Stepwise mutation of a nanobody at the surface of a helix-turn-helix transcriptional regulator

The nanobody covers a patch of the target where several helices meet the loops between them. The patch is mixed: lysine and arginine side chains lie near a small greasy hollow, acidic residues sit close by, and a loop offers exposed backbone for hydrogen bonds. The target is a helix-turn-helix transcriptional regulator from Pseudomonadota, a family best known for binding DNA. All structures and all binding outcomes described here are computed, not measured: they are reasonable guesses from a structure prediction model.

Target sequence: MQAQRVVAHNLRKLRVKRGISQEALAVDADIDRTYVSRLERGLENPTVAVLERLAGALSAQITDFFVRPRSGEKFPEPLRGGRKPSR
Starting nanobody sequence: QVQLQESGGGLVQAGGSLRLSCAASGSISSGYSMGWYRQAPGKQREFVAISFTIRTRYAGSVKGRFTISRDNAKNTVYLQMNSLEPEDTAVYYCNVLTGFDDYWGQGTQVTVSA

The predicted pose of the binder on its target:
């Protein structure tokens, strides 16, 4: 699995688990809201510095972004209005 | 692996105050949040307040009346509940998030009489 997709997956999991909106996370991490959205879709290759700011804002550790999904766990795709993920 | 112990619940008349405490022990990473949820009889558990490193969040129904605070040296979170109303009656649960894991306390009963 590509590292960018693993980071995207874990970022979304950490954020949703904590009940933080993408907008609130962007404000707290001093990152553009559009960039946070693109990160969670696996469309960006973040720097270590960006990951550090995100971890701080989530009360998490930078290493949490690299936790591998369990074997067989589906990589989440963004849901599009009325569509289901193919996997 | 993480154990949580709530205290400070009880019976109080409307308009009164209570202070809840929750101490965490066990294996806790340096990056974690602590918070409070509550569940009234016949209702789903609902969010009350949470303390992140740089932000606190409150449910709209308690904002201005409840204050969450933390003592990181003791891994303890507090909930100061002022201006209590009968609708605040519930079992209050402490929650810790560390990494991807939730940990919950046994709950402490808060009862607000008219």
């Amino acid at each position: 699995m590509q590292a960018q997709r693993v980071v995207a997956h874990n970022l979304r999991k950490l954020r949703v688990k904590r009940g933080i909106s993408q907008e609130a996370l962007a404000v707290d991490a001093d990152i553009d809201r559009t960039y946070v959205s693109r990160l969670e879709r696996g469309l960006e290759n973040p720097t270590v510095a960006v990951l550090e700011r995100l971890a701080g804002a989530l009360s998490a550790q930078i290493t949490d972004f690299f936790v591998r999904p369990r074997s067989g766990e589906k990589f989440p795709e963004p849901l599009r209005g009325g569509r289901k993920p193919s996997r | 692996q993480v154990q949580l112990q709530e205290s400070g619940g009880g019976l109080v008349q409307a308009g009164g105050s209570l202070r809840l405490s929750c101490a965490a022990s066990g294996s806790i990473s340096s990056g974690y949040s602590m918070g409070w949820y509550r569940q009234a009889p016949g209702k789903q558990r609902e969010f009350v307040a949470i303390s992140f490193t740089i932000r606190t969040r409150y449910a709209g129904s308690v904002k201005g009346r409840f204050t969450i605070s933390r003592d990181n040296a003791k891994n303890t979170v507090y909930l100061q509940m002022n201006s209590l109303e009968p609708e605040d009656t519930a079992v209050y649960y402490c929650n810790v998030l560390t990494g991807f894991d939730d940990y919950w306390g046994q709950g402490t009963q808060v009862t607000v009489s008219a």

Residues are numbered sequentially along each chain, not by an antibody scheme. In the starting model, the nanobody's CDR3 placed Phe100 against the target's Asn10, Lys13, Leu14, Asp64 and Val67, while Asp102 formed a salt bridge with the target's Lys17. Its CDR2 lay over the target's Arg18, Ile20, Asp28 and Ala57, with Arg55 paired to Asp28. CDR1 ran beside the loop at Ser59. Each step below mutated the incumbent, the best design so far.

Step 1. The mutation was I54M, in CDR2. Ile54 packed on the target's Asp28 and Ala57. The variant was superior by the score and became the incumbent. Met54 still lay against Asp28, while the nanobody's Ser29 gained a hydrogen bond to the target's Gln61 and Arg55 gained one to the backbone of Ala24. Methionine's longer, more flexible chain may have suited this site better.

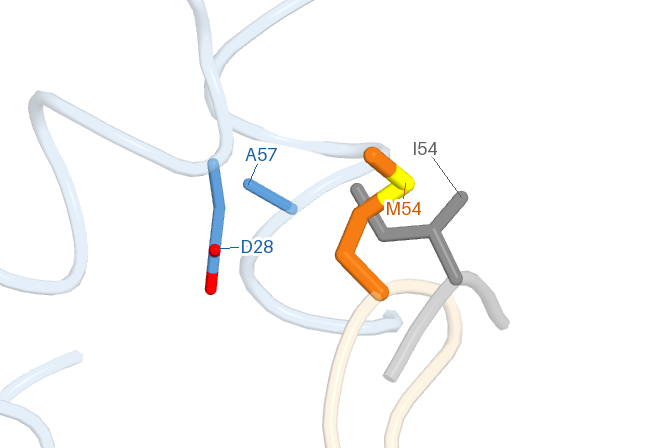
Close-up of I54M with the target's Asp28 and Ala57; the old side chain is gray, the new one orange and the target's residues blue. Here and below, any dashes link polar atoms that lie close in one sampled model; the discussion ignores those that don't recur across predictions.

Step 2. S33A changed a CDR1 residue that made only slight contact with the target's Ser59. Computed binding stayed about level, and the incumbent was kept. Ala33 touched Ser59 just as lightly, so the lost hydroxyl had probably been doing little.

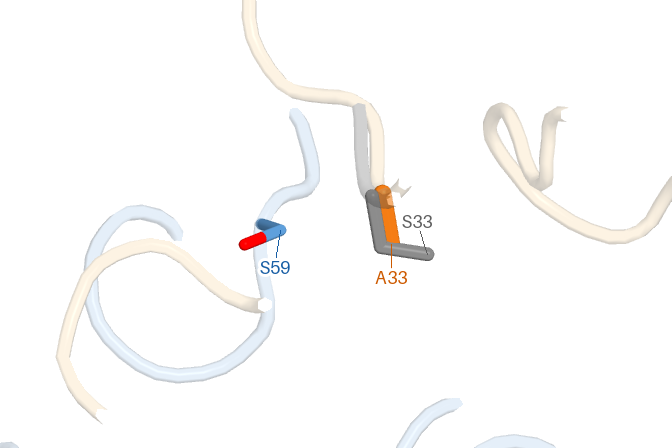
Close-up of S33A beside the target's Ser59.

Step 3. Two CDR3 mutations came together, L97F and D102N. Leu97 packed on the target's Lys17 and Arg18, and Asp102 held its salt bridge with Lys17. By the score the pair was far inferior, and the incumbent stayed. The model could not settle on a placement for this variant, so there were no new contacts to read. Asparagine carries no charge and cannot replace the salt bridge, a likely part of the loss, though the pair does not show which mutation mattered more.

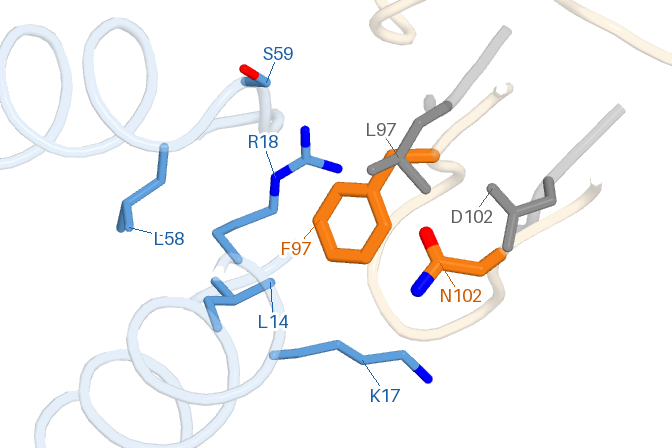
Close-up of L97F and D102N with target residues including Lys17 and Arg18.

Step 4. F52N replaced a CDR2 phenylalanine that packed on the target's Arg18 and Ile20. Computed binding went down sharply, and the mutation was dropped. No reliable placement emerged. Asparagine is smaller and polar, so it was probably a poor partner for Ile20 and the carbon chain of Arg18.

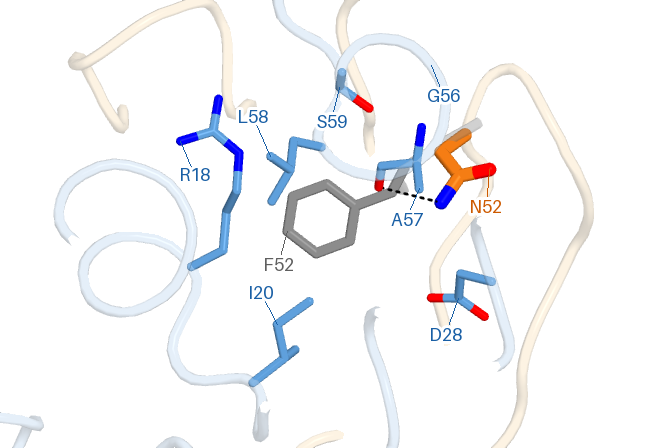
Close-up of F52N with target residues including Arg18 and Ile20.

Step 5. G31S in CDR1 was combined with R57M in CDR2. Gly31 lightly touched the target's Ser59, Ala60 and Gln61; the side chain of Arg57 hydrogen-bonded to the backbone of Gly19. Computed binding went up, and the double mutant became the incumbent. Ser31 now packed on Ala60 and hydrogen-bonded to its backbone, whereas Met57 only grazed Arg18, Gly19 and Ile20. The serine's new contacts are a possible reason, but the credit cannot be divided.

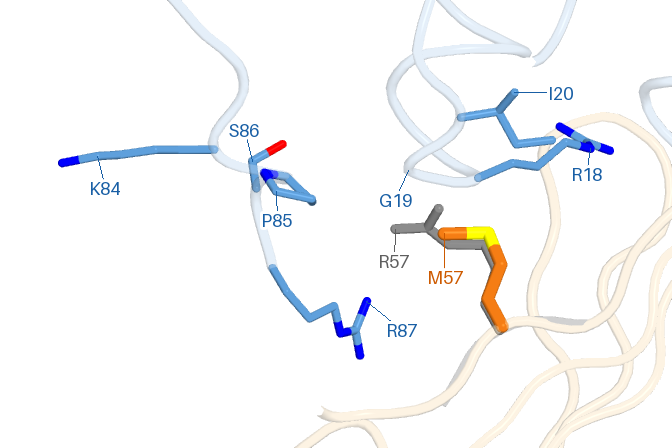
Close-up of R57M with target residues including Arg18, Gly19 and Ile20.

Step 6. Four mutations were made: S29V and S31G in CDR1, F52L and M54V in CDR2. Ser29 made slight contact with the target's Gln61, Ser31 held Ala60, Phe52 packed on Arg18 and Ile20, and Met54 packed on Asp28 and Ala57. The result was far inferior by the score, leaving the incumbent in place. Val29 packed on Gln61, but position 31 lost its hydrogen bond, Leu52 kept only Arg18 and Val54 only Asp28. Smaller side chains at three positions probably left too little contact, with no single culprit identified.

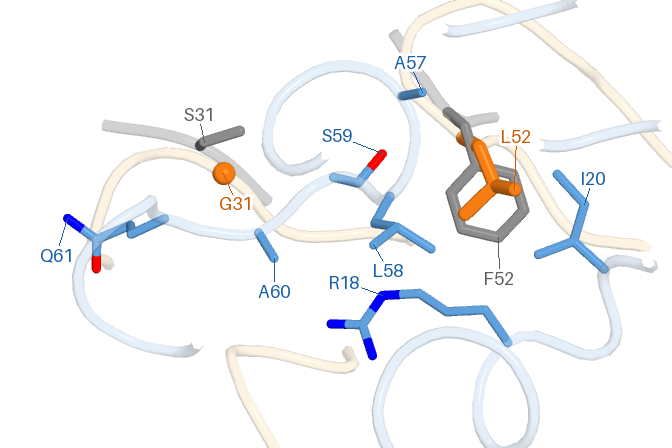
Close-up of F52L and S31G with target residues including Arg18, Ile20 and Ala60.

Step 7. S33A returned, now with T98R in CDR3. Ser33 made slight contact with the target's Ser59, and Thr98 with Arg18. The score hardly moved, so the incumbent was retained. Both new side chains touched their neighbors as lightly as before, and backbone hydrogen bonds from the nanobody's Ser30 and Tyr32 to Gln61 and Ser59 disappeared. Arg98 beside Arg18 puts like charges together, which may be why the larger side chain brought no benefit here.

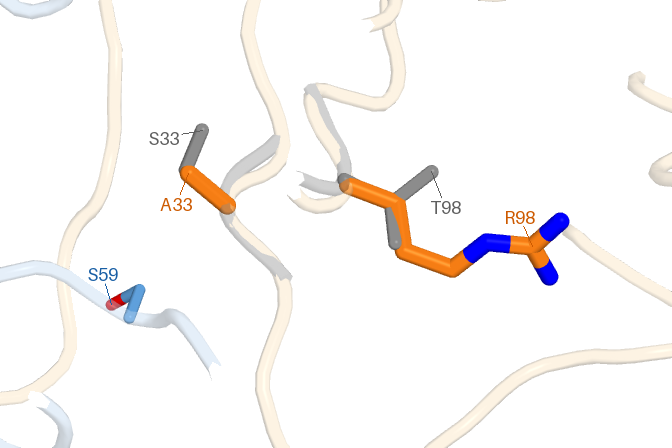
Close-up of S33A and T98R with the target's Ser59.

Step 8. The mutations were S31F, M54I, R55F and F100D. Ser31 held the target's Ala60; Met54 packed on Asp28 and Ala57; Arg55 made a salt bridge with Asp28 and contacted Ala24; Phe100 packed on Asn10, Lys13, Leu14 and Val67. Computed binding fell a long way, and none of the four was carried forward. The model gave no dependable placement. Likely costs are the lost charge pairing at Asp28 and a small, charged aspartate replacing an aromatic ring near Leu14 and Val67, but the four effects cannot be separated.

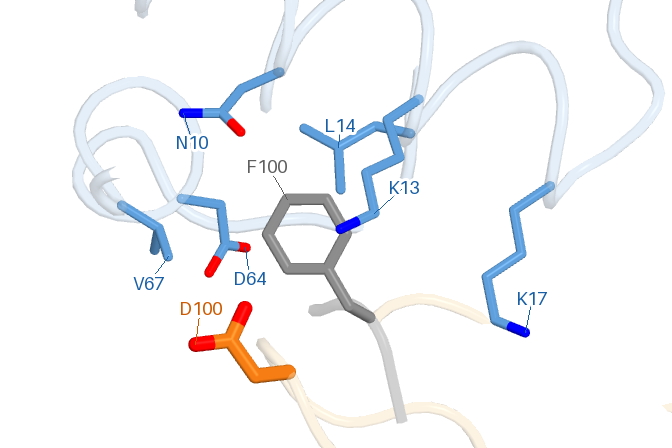
Close-up of F100D, the variant laid onto the earlier design's pose, with target residues including Lys13, Leu14 and Val67.

Step 9. F52L in CDR2 was joined by L97S, T98R and F100W in CDR3. Phe52 packed on the target's Arg18 and Ile20, Leu97 on Lys17 and Arg18, and Phe100 on Asn10, Lys13, Leu14 and Val67; Thr98 scarcely met Arg18. The quadruple mutant was superior by the score and became the incumbent. Trp100 kept those contacts, added Lys17 and Asp64, and hydrogen-bonded to the backbone of Asp64. Ser97 hydrogen-bonded to Lys17 and Arg18, while Arg98 packed on Ala60 and Gln61 and hydrogen-bonded to Gln61. Leu52 kept only Arg18, Met57 now packed on Gly19 and Ile20, and Ser31 lost its hold on Ala60. Tryptophan's larger aromatic surface is a plausible contributor, but the gain belongs to the set.

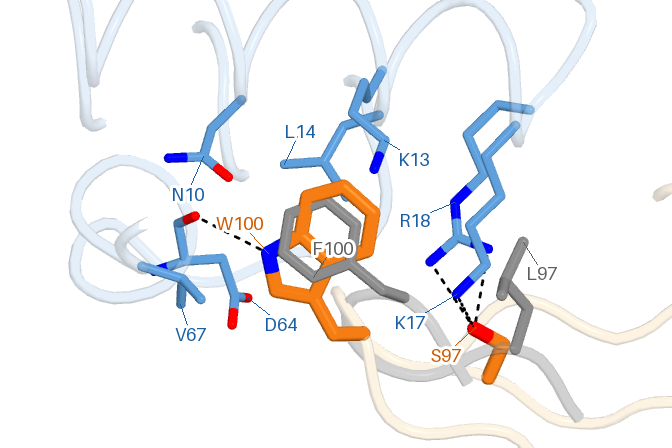
Close-up of F100W and L97S with target residues including Leu14, Lys17, Asp64 and Val67.

Step 10. M57R restored the original CDR2 arginine. Met57 packed on the target's Gly19 and Ile20. Computed binding was essentially unchanged, and the incumbent stayed. The nanobody shifted on the target, and the side chain of Arg57 hydrogen-bonded to the backbone of Arg18 and Gly19 while still packing on Gly19 and Ile20. Placing a positive charge near Arg18 may have offset those bonds.

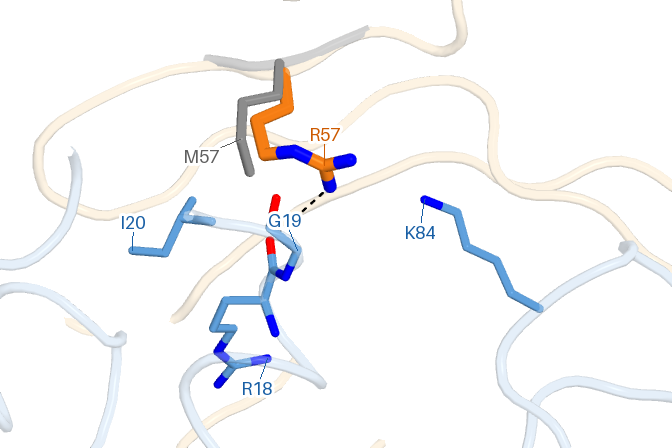
Close-up of M57R, the old binder laid onto the new pose, with target residues including Arg18, Gly19 and Ile20.

Step 11. L52F brought back the original phenylalanine in CDR2, where Leu52 packed on the target's Arg18. This variant was inferior by the score and was not adopted. Phe52 reached both Arg18 and Ile20, but Met57 lost its packing on Gly19 and Ile20, and Thr53 lost its side-chain hydrogen bond to the backbone of Gly56. The bulkier ring probably crowded its neighbors.

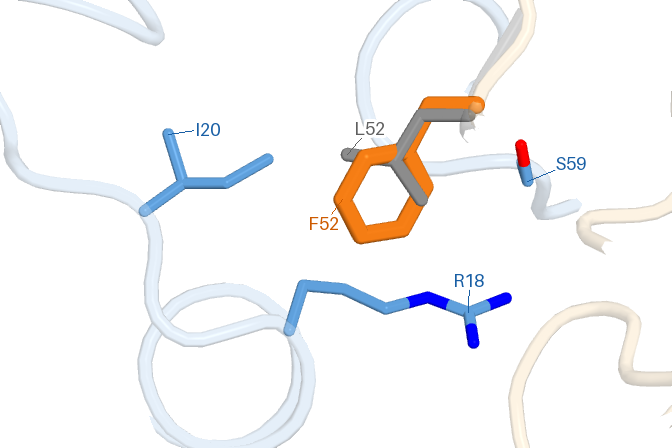
Close-up of L52F, the old binder laid onto the new pose, with the target's Arg18, Ile20 and Ser59.

Step 12. S31R placed a long, positively charged side chain in CDR1, where Ser31 only skimmed the target's Ser59. The score showed no real difference, and the incumbent held. Arg31 formed a salt bridge with Glu52, packed on Gly56 and hydrogen-bonded to the backbone of Ala60. The contacts alone do not explain why these additions brought no predicted gain.

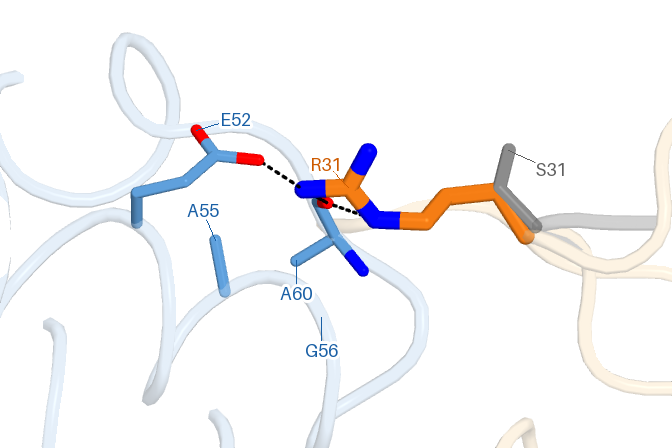
Close-up of S31R, the old binder laid onto the new pose, with target residues including Glu52, Gly56 and Ala60.

Step 13. T53I in CDR2 was combined with S97L, R98Y and W100R in CDR3. Thr53 hydrogen-bonded to the target's Gly56 and Ser59, Ser97 to Lys17 and Arg18, and Arg98 to Gln61; Trp100 packed around Leu14 and Val67. Computed binding dropped steeply, and all four were discarded. The nanobody shifted. Ile53 lost its hydrogen bonds, Leu97 packed on Lys17 and Arg18, and Tyr98 packed on Ser59, Ala60 and Gln61. Arg100 paired with Glu73 but lay close to Lys13. That like-charge contact, with the loss of the aromatic ring, probably contributed to the joint result.

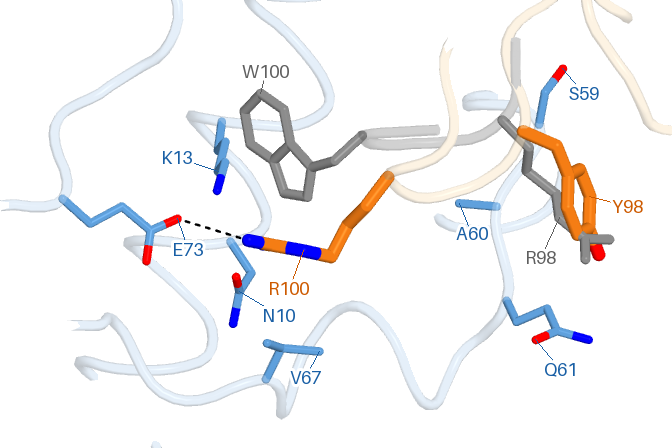
Close-up of W100R and R98Y, the old binder laid onto the new pose, with target residues including Lys13, Gln61, Val67 and Glu73.

Step 14. G99N was a single CDR3 mutation. The backbone of Gly99 hydrogen-bonded to the target's Lys17 and to the backbone of Ser59. The variant proved far inferior by the score, and the incumbent remained. Its placement was too uncertain to interpret. Glycine has no side chain, so asparagine probably added bulk where the two chains run close.

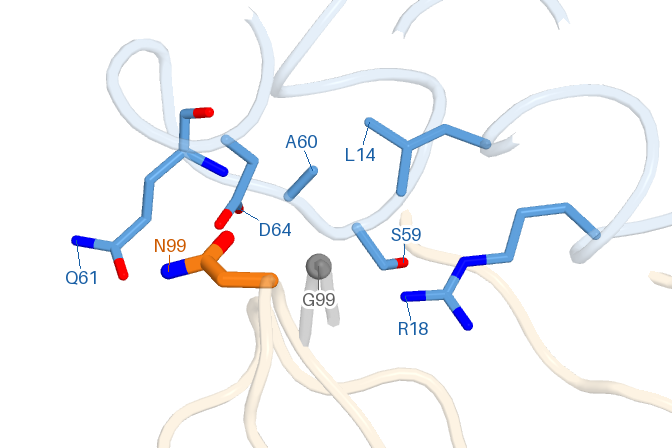
Close-up of G99N, the variant laid onto the earlier design's pose, with target residues including Arg18 and Ser59.

Step 15. S97L and R98K changed neighboring CDR3 residues. Ser97 hydrogen-bonded to the target's Lys17 and Arg18; Arg98 packed on Ala60 and Gln61 and hydrogen-bonded to Gln61. Down went computed binding, by a large margin, and the incumbent was kept. The nanobody shifted, Leu97 packed on Lys17 and Arg18, and Lys98 found no lasting partner. Gly99 exchanged its bonds to Lys17 and Ser59 for one to Arg18. Leucine's side chain cannot hydrogen-bond, which may account for part of the loss.

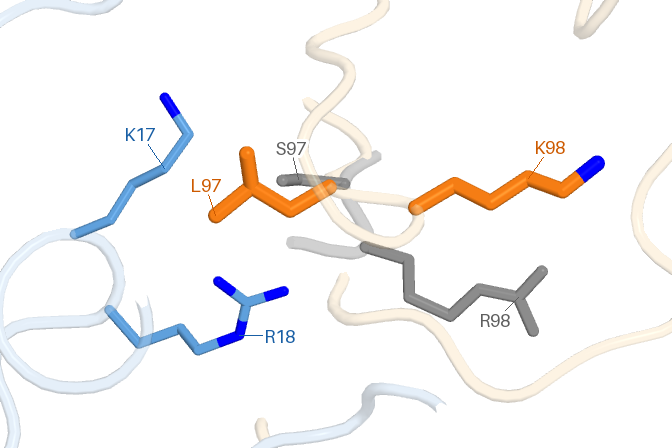
Close-up of S97L and R98K, the old binder laid onto the new pose, with the target's Lys17 and Arg18.

Step 16. S33A, M54G, M57F and G99N were made together. Ser33 brushed the target's Arg18 and Ser59, Met54 packed on Asp28 and Ala57, Met57 packed on Gly19 and Ile20, and Gly99 made its backbone bonds to Lys17 and Ser59. The set was far inferior by the score, so the incumbent stood. Again, no trustworthy placement was found. G99N alone had also fared far worse in step 14, which could account for this result and hides the effects of the others.

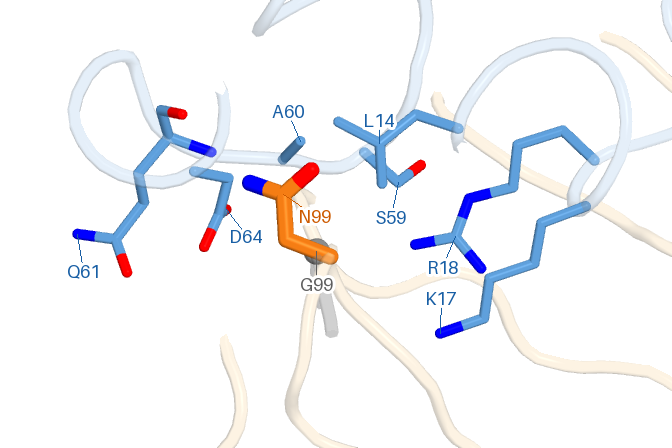
Close-up of G99N, the variant laid onto the earlier design's pose, with target residues including Lys17 and Ser59.

Step 17. R98Q changed CDR3 position 98 alone, where Arg98 packed on the target's Ala60 and Gln61 and hydrogen-bonded to Gln61. Computed binding went down, and the incumbent was retained. The nanobody shifted, and Gln98 only brushed Arg18 and Ser59. Ser30 and Ser31 gained hydrogen bonds to Gln61 and the backbone of Ala60, but Arg55 no longer packed on Asp28 and Gly99 lost its bond to Lys17. Glutamine is shorter than arginine and probably could not keep the same reach.

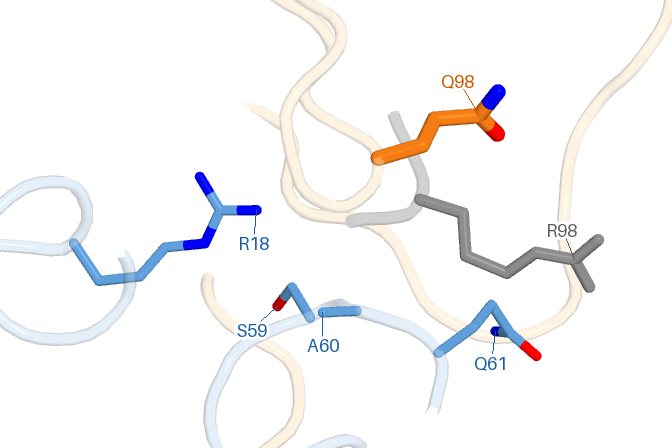
Close-up of R98Q with the target's Arg18, Ser59, Ala60 and Gln61.

The best design overall was therefore the one from step 9. It carries G31S, F52L, I54M, R57M, L97S, T98R and F100W, and was far superior to the starting nanobody by the score.

Final nanobody sequence: QVQLQESGGGLVQAGGSLRLSCAASGSISSSYSMGWYRQAPGKQREFVAISLTMRTMYAGSVKGRFTISRDNAKNTVYLQMNSLEPEDTAVYYCNVSRGWDDYWGQGTQVTVSA

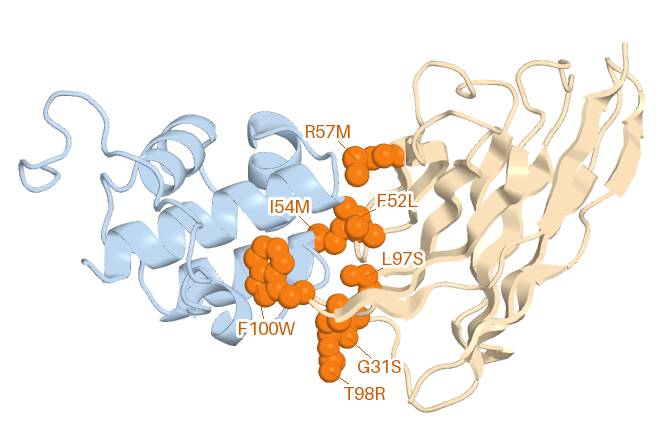
The whole final complex, with the target pale blue, the binder pale orange and the side chains that differ from the start shown as orange spheres.

For this target, the predictions favor a nanobody that anchors through CDR3 and braces with CDR2. Position 100 appears to want a large aromatic side chain over the target's Leu14 and Val67; tryptophan came with the best set, while aspartate and arginine appeared only in losing ones. Position 99 should stay glycine, since asparagine alone brought a large predicted loss there. Arginine suits position 98 in the final setting, where glutamine alone was worse, though arginine gave no gain in an earlier one. Serine at 97 and aspartate at 102 offer polar or charged partners to Lys17 and Arg18, but neither was tested in isolation.

In CDR2, position 52 favors a greasy side chain: leucine beat phenylalanine in the final setting, and asparagine did far worse than phenylalanine in an earlier one. Methionine beat isoleucine at 54, and arginine at 55 pairs sensibly with Asp28, although its replacement was tried only within a group. Position 57 accepted methionine or arginine about equally in the final setting, as position 31 did serine or arginine, and alanine at 33 changed little. The main things to avoid are a side chain at position 99, probably the loss of charged partners for Lys17 and Asp28, and a charged side chain in place of the aromatic ring at 100.